# Tuning a nanobody against bacterial phosphocarrier protein HPr

The target is the bacterial phosphocarrier protein HPr: MIRKKFVINAKYGVHLRPAVRIYEAIKDSRSKVEIKKDDNVVDARSTLGIITLNILPGDTIEIIVNGPDEQEVIERLTNLIEYQRLGEEDDN

The starting nanobody, numbered sequentially along its chain: EVQLVESGGGLVQAGGSLRLSCVASGIIVSLNDMAWYRQPPGNERDWVATIRGDSTYYADSVKGRFTVSRDNAKNTLYLQMNSLEPEDTATYYCWDINNDIWGQGTLVTVSS

Here is the predicted structure of the unmutated complex.
């Protein structure tokens, strides 16, 4: 099990397009992936679930990955969230 | 329409063995990625084992003691649990990864 916290730096937080990008990064994984904000936990395979967290710029989330490919998943999500800013450049 | 039903849980002494079953309807178990997770009392669900095609994967805590398998004729996923320890006490869930569907769980209690 891997837990990692992220401060969201995307200009508009995690709305539909970033939620889909998170899903696409993990959809073929064999691990359970959850996103936690405050006391709320959602399944990362549910884009509706991700949107319901109402993640805004500057929010801290925790991503929880548990399964056989958990290290690969957390590396992909770190790149997407921290370095690609949830694909923000493609939204411009 | 997709249903997963776990069974075979119960009370067993430490060092004992138990086989769990997960009977599926609405899917073909051999065509899907399937997994076992467990939830100890008061804790989160934790990964146990995964089967994808002919490949199997295990959490370090169960490696060498647990075996995941499936039976196409019965459309059933199995978890063979050997050398059980009190720390294996949990509700065990099967997961159809492709459809993101969980069973309702079966309780395993390992007494010392």

All structures and binding effects here are inferred by computation rather than measured.

## Trial 1

The binder's CDR3 takes two substitutions, asparagine 98 to valine and aspartate 100 to asparagine. Asn98 has no consistent contact, while Asp100 rests against target Arg45, near the negative charge of target Asp43.

Looking at this pair, the predicted binding verdict is favorable, and both enter the baseline, the best design so far. Asn100 keeps the packing and hydrogen-bonds to target Asp43, while Val98 stays unengaged. Trading repulsion for a hydrogen bond probably helps, though neither substitution is tested alone.

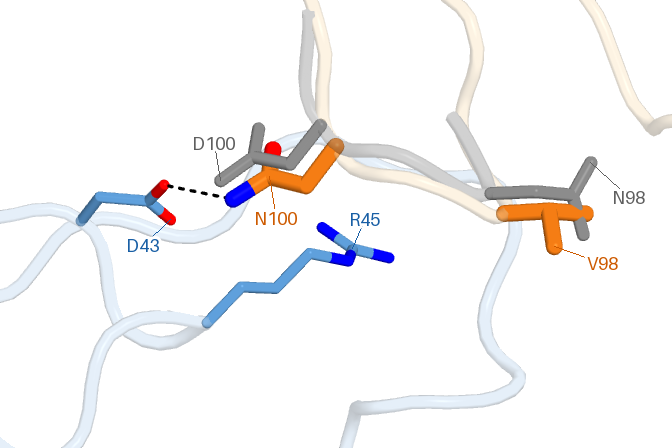
Aspartate 100 to asparagine and asparagine 98 to valine, with old side chains gray, new ones orange, and target Asp43 and Arg45 blue. Here and below, any dashes link polar atoms that lie close in one sampled model; some don't hold up in repeat predictions, and the text doesn't count them.

## Trial 2

Isoleucine 97 to proline alters a CDR3 residue that leans on target Arg30.

With proline, modeled binding comes out weaker than for the baseline, so Ile97 stays. Pro97 only grazes target Ser29 and Arg45. Lost packing is a likely cause, and proline may also constrain the loop.

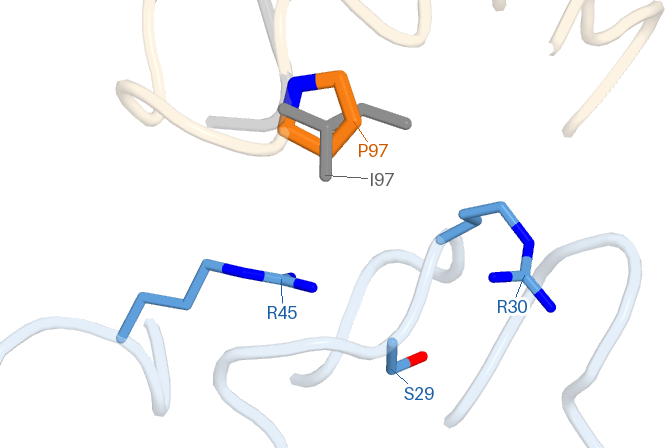
Isoleucine 97 to proline, with target Ser29, Arg30 and Arg45.

## Trial 3

Tyrosine 57 to phenylalanine removes the hydroxyl from a CDR2 ring lying against target Pro68.

When this is modeled, the complex is essentially unaffected, and the baseline keeps Tyr57. Phe57 makes the same contact, suggesting that the ring matters more than its hydroxyl.

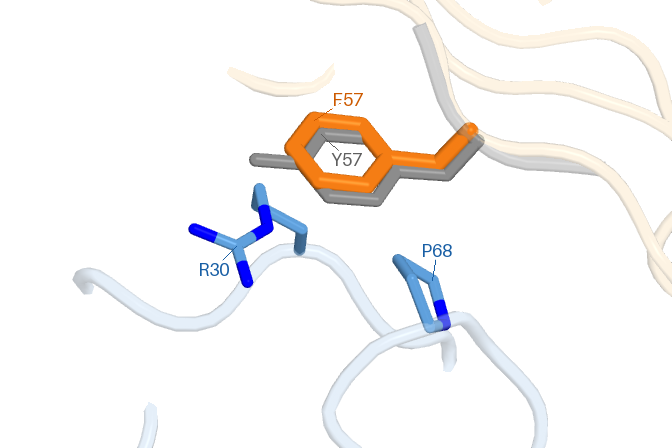
Tyrosine 57 to phenylalanine, with target Arg30 and Pro68.

## Trial 4

Aspartate 33 to glycine in CDR1 accompanies threonine 50 to arginine in CDR2. Asp33 brushes target Arg30, and Thr50 sits against target Arg30 and Pro68.

Here is the call: predicted binding is sharply down, and the pair is dropped. No reliable pose emerges. Removing an acid and adding a base near target Arg30 could create repulsion, but the two effects cannot be separated.

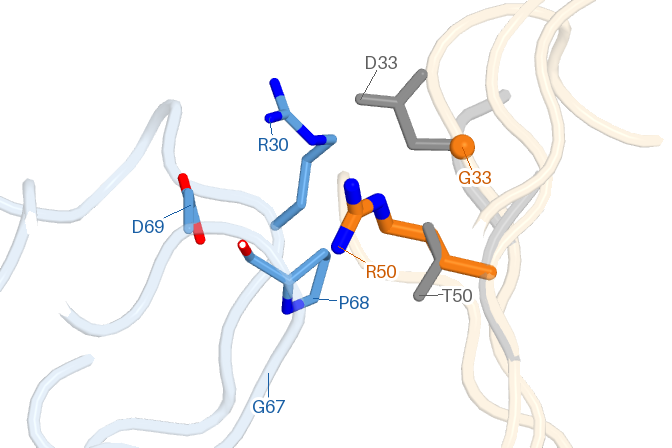
Threonine 50 to arginine and aspartate 33 to glycine, overlaid on the earlier pose with target Arg30, Gly67, Pro68 and Asp69.

## Trial 5

Asparagine 100 to glutamate changes the CDR3 residue that hydrogen-bonds to target Asp43 and touches target Arg45.

The computed verdict on glutamate is strongly unfavorable, so Asn100 remains. The variant cannot be placed with confidence. Plausibly, target Asp43 repels the restored negative charge, and the longer side chain fits poorly.

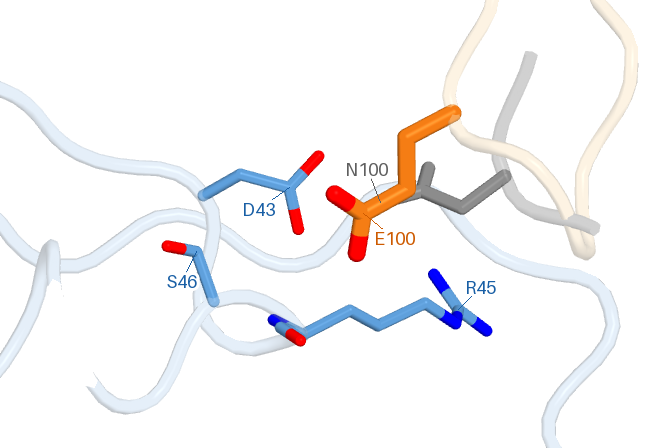
Asparagine 100 to glutamate, with target Asp43, Arg45 and Ser46.

## Trial 6

This trial combines glycine 53 to aspartate in CDR2 with asparagine 100 to glutamine. Gly53 has no lasting contact, whereas Asn100 meets target Asp43 and Arg45.

With both, predicted binding comes out far weaker, and the baseline stands. Asp53 finds no partner. Gln100 touches target Arg45 but loses the hydrogen bond, and binder Trp95 slips off that arginine. Glutamine may be too long here, although Asp53 could share the blame.

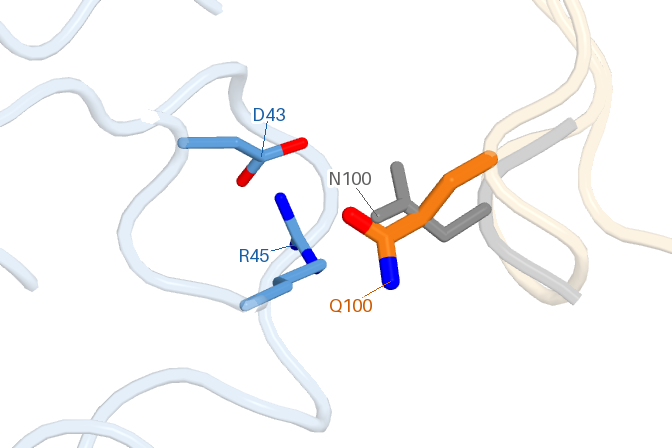
Asparagine 100 to glutamine, with target Asp43 and Arg45.

## Trial 7

Isoleucine 97 to arginine puts a positive charge where CDR3 contacts target Arg30.

When it is modeled, the complex is greatly destabilized, and Ile97 is retained. There is no trustworthy pose to inspect, but repulsion from target Arg30 and Arg45 is a reasonable guess.

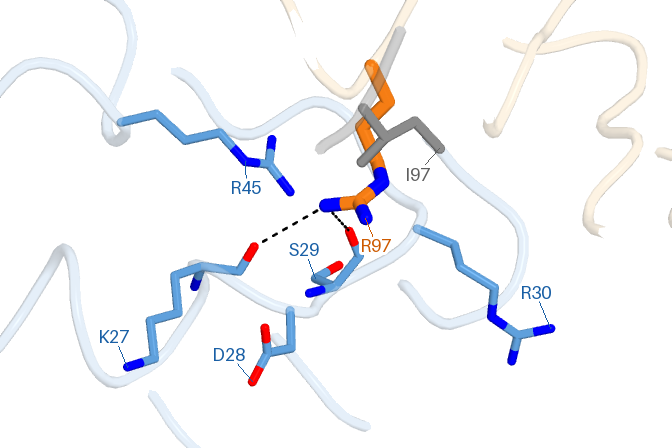
Isoleucine 97 to arginine, with target Lys27 through Arg30 and Arg45.

## Trial 8

Leucine 31 to aspartate in CDR1 comes with threonine 50 to tryptophan in CDR2. Leu31 makes no regular contact, while Thr50 meets target Arg30 and Pro68.

The call for this pair is that predicted binding is up, and both join the baseline. Asp31 stays unengaged, but Trp50 spans target Arg30, Ser31 and Pro68. Binder Arg52 gains hydrogen bonds to the backbone of target Asp28 and Ser29, and binder Glu44 reaches target Met1. Binder Ile97 and Asn100 lose their packing against target Arg30 and Arg45, respectively.

The broad indole probably covers this patch better than threonine can, though Asp31 may contribute indirectly.

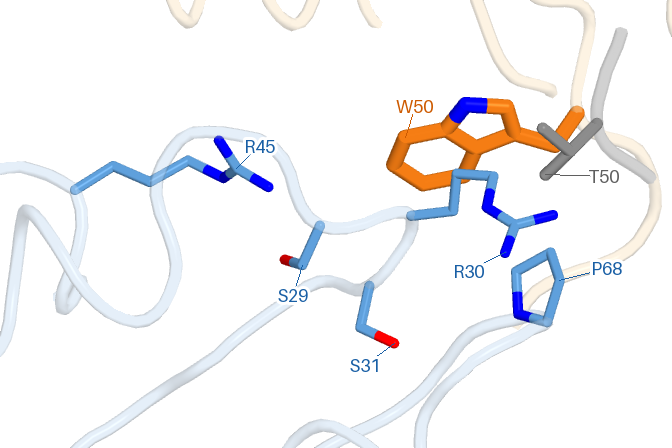
Threonine 50 to tryptophan, with target Arg30, Ser31 and Pro68.

## Trial 9

Tryptophan 95 to aspartate replaces a CDR3 ring nestled against target Ser31, Lys32 and Arg45.

Looking at aspartate, the predicted verdict is heavily unfavorable, so Trp95 stays. No convincing pose is found. An acid might seem suited to lysine and arginine, but their long side chains also pack well against aromatic rings, which apparently matters more here.

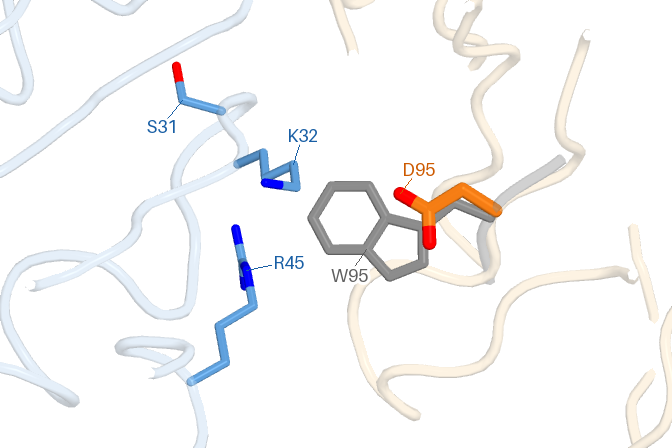
Tryptophan 95 to aspartate, overlaid on the earlier pose with target Ser31, Lys32 and Arg45.

## Trial 10

Tyrosine 57 to tryptophan enlarges a CDR2 ring that now touches target Arg30 as well as Pro68.

With tryptophan, computed binding comes out stronger, and Trp57 enters the baseline. It touches the same residues, while binder Arg52 loses its hydrogen bond to target Ser29. The contacts alone do not explain the gain, though a larger ring may bury more surface.

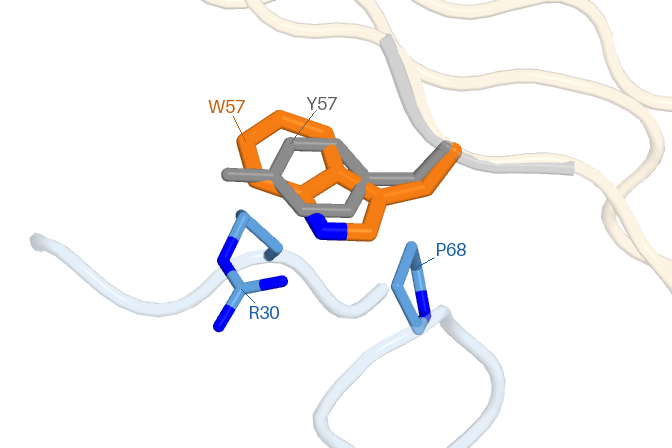
Tyrosine 57 to tryptophan, with target Arg30 and Pro68.

## Trial 11

Tryptophan 50 to glutamine swaps the CDR2 indole covering target Arg30, Ser31 and Pro68 for a flexible amide.

When this is modeled, the complex is severely destabilized, so Trp50 is kept. Gln50 holds only target Arg30. Binder Arg52 loses its bond to target Asp28, and binder Trp57 leaves target Pro68. New packing by binder Tyr37 and Asn100 does not compensate. Trp50 seems both to cover the target and to support its CDR2 neighbors.

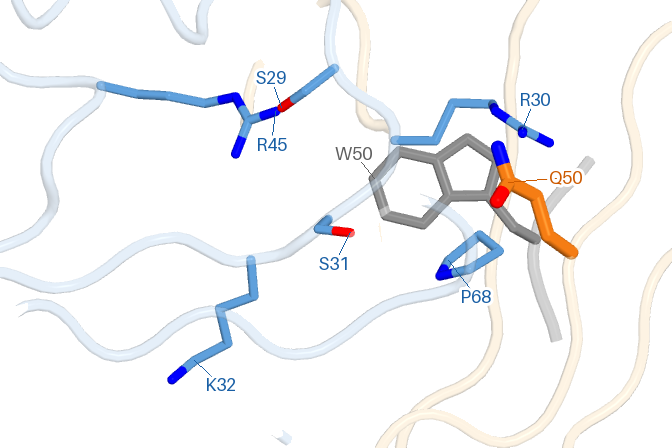
Tryptophan 50 to glutamine, with target Arg30, Ser31 and Pro68.

## Trial 12

Tryptophan 50 to glutamine is now paired with tryptophan 95 to leucine. Trp50 covers target Arg30, Ser31 and Pro68, and Trp95 covers target Ser31, Lys32 and Arg45.

Here the call is that expected binding is far down, and neither is adopted. Gln50 touches target Arg30 and Pro68 and bonds to the former's backbone, but Leu95 scarcely reaches target Lys32. Binder Trp102 leaves that lysine, and binder Asn100 redirects its hydrogen bond there from target Asp43. The new polar contacts apparently cannot replace the aromatic packing.

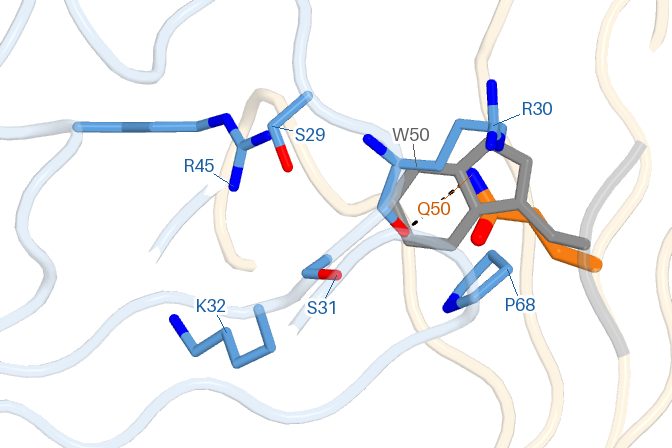
Tryptophan 50 to glutamine, with target Ser29 through Lys32, Arg45 and Pro68.

## Trial 13

Tryptophan 50 to threonine restores the original CDR2 residue, alongside isoleucine 97 to arginine. Trp50 spans target Arg30, Ser31 and Pro68, while Ile97 now only skims target Arg45.

The modeled verdict on the pair is very unfavorable, leaving the baseline unchanged. Thr50 hardly reaches target Pro68. Arg97 bonds to the backbone of target Lys27 and lies against target Asp28 and Arg30, but approaches the positive target Arg45. Lost coverage and repulsion may both count.

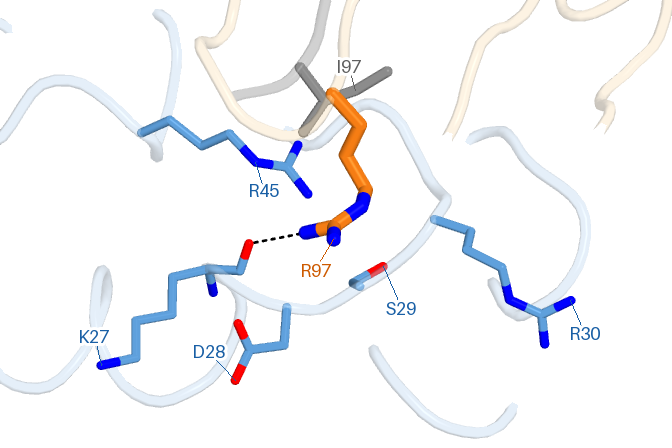
Isoleucine 97 to arginine, with target Lys27, Asp28, Arg30 and Arg45.

## Trial 14

Arginine 52 to glutamate in CDR2 joins tryptophan 95 to asparagine. Arg52 bonds to the backbone of target Asp28 and lies along target Arg30 despite their shared charge. Trp95 contacts target Ser31, Lys32 and Arg45.

With these, predicted binding comes out much weaker, and both are discarded. Glu52 retains only the packing against target Arg30, and Asn95 touches and hydrogen-bonds to target Lys32 alone. Neighboring contacts rearrange: among the losses are binder Tyr37's bond and Trp102's packing with that lysine, and binder Asn100's bond to target Asp43. Any relief of repulsion seems outweighed, though the cost cannot be assigned to one substitution.

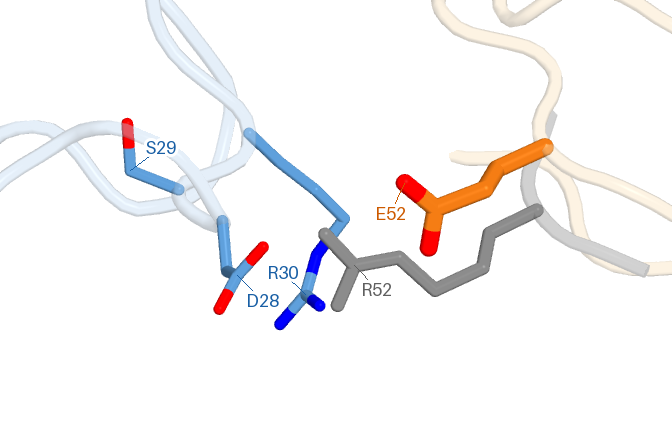
Arginine 52 to glutamate, with target Asp28, Ser29 and Arg30.

## Trial 15

Isoleucine 97 to valine shortens the CDR3 side chain that skims target Arg45.

When valine is modeled, the complex is about as stable as before, and Ile97 stays. Val97 makes the same glancing contact, so the extra carbon probably adds little.

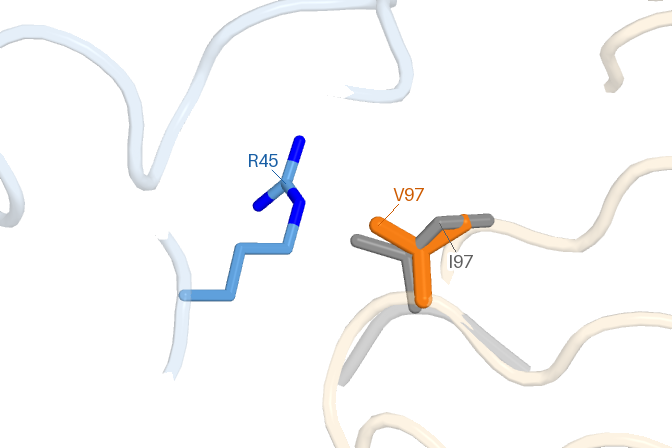
Isoleucine 97 to valine, with target Arg45.

## Trial 16

Arginine 52 to glutamine neutralizes the CDR2 residue that lies along target Arg30 and bonds to the backbone of target Asp28.

Here is the call for glutamine: computed binding is down, so Arg52 remains. Gln52 loses the bond and only brushes target Arg30. Arginine's reach and hydrogen bonding appear to be worth the nearby like charge.

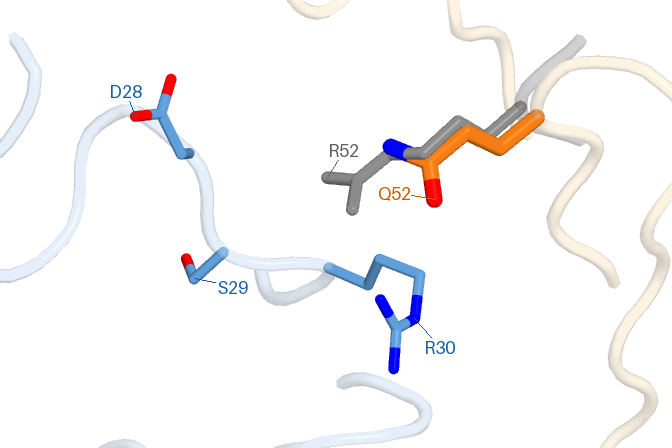
Arginine 52 to glutamine, with target Asp28, Ser29 and Arg30.

## Trial 17

Arginine 52 to leucine is combined with isoleucine 97 to leucine. Arg52 engages target Asp28 and Arg30, while Ile97 lightly touches target Arg45.

Looking at the two leucines, the predicted verdict is strongly unfavorable, and neither is kept. Leu52 loses the backbone bond and merely grazes target Arg30, and binder Trp50 leaves target Ser31. Leu97 and binder Asn100 settle against target Arg45, and binder Asp33 forms a salt bridge with target Arg30. The CDR2 losses probably outweigh these gains, though Leu97 is never tested alone.

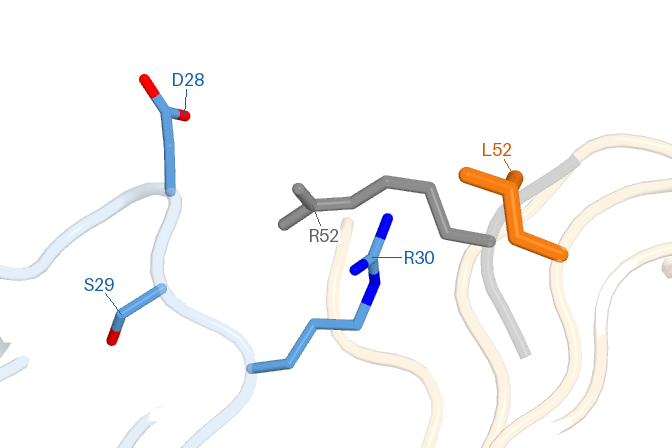
Arginine 52 to leucine, with target Asp28, Ser29 and Arg30.

## What HPr wants from a binder

The best design is the baseline from trial 10, carrying Asp31, Trp50, Trp57, Val98 and Asn100. It has a confidently modeled interface and is predicted to bind far better than the starting nanobody.

Its sequence: EVQLVESGGGLVQAGGSLRLSCVASGIIVSDNDMAWYRQPPGNERDWVAWIRGDSTWYADSVKGRFTVSRDNAKNTLYLQMNSLEPEDTATYYCWDIVNNIWGQGTLVTVSS

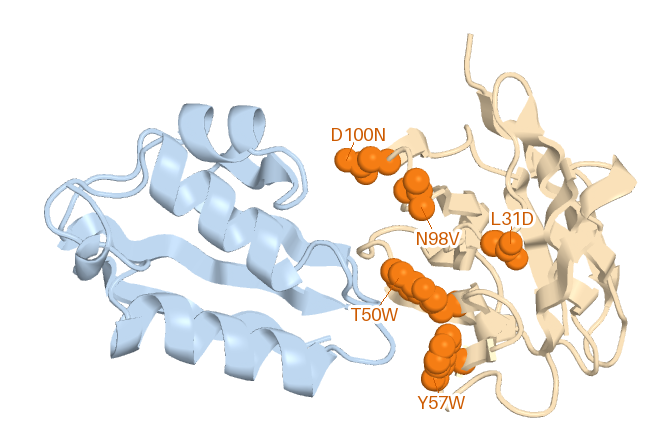
The whole final complex, with HPr pale blue, the binder pale orange and the side chains that differ from the start as orange spheres.

The predictions favor broad aromatic side chains: binder Trp50 and Trp57 over target Arg30 and Pro68, and binder Trp95 against target Ser31, Lys32 and Arg45. Around these, they favor polar residues of suitable length, with the long binder Arg52 reaching the backbone of target Asp28 and the short, neutral binder Asn100 bonding to target Asp43. Isoleucine or valine suits binder position 97, while any benefit from binder Asp31 or Val98 is unresolved.

The binder's framework supplies the remaining modeled contacts, which no substitution tests directly. Its Tyr37 and Trp102 flank target Lys32, its Tyr37, Asp46 and Trp47 hydrogen-bond to target Asn66, and its Glu44 forms a salt bridge with target Arg3.

The predictions argue against shrinking binder Trp50 or Trp95, replacing binder Arg52, putting an acid at position 100, or putting proline or arginine at position 97. Charge matching appears useful on this surface only when packing and hydrogen bonds are preserved.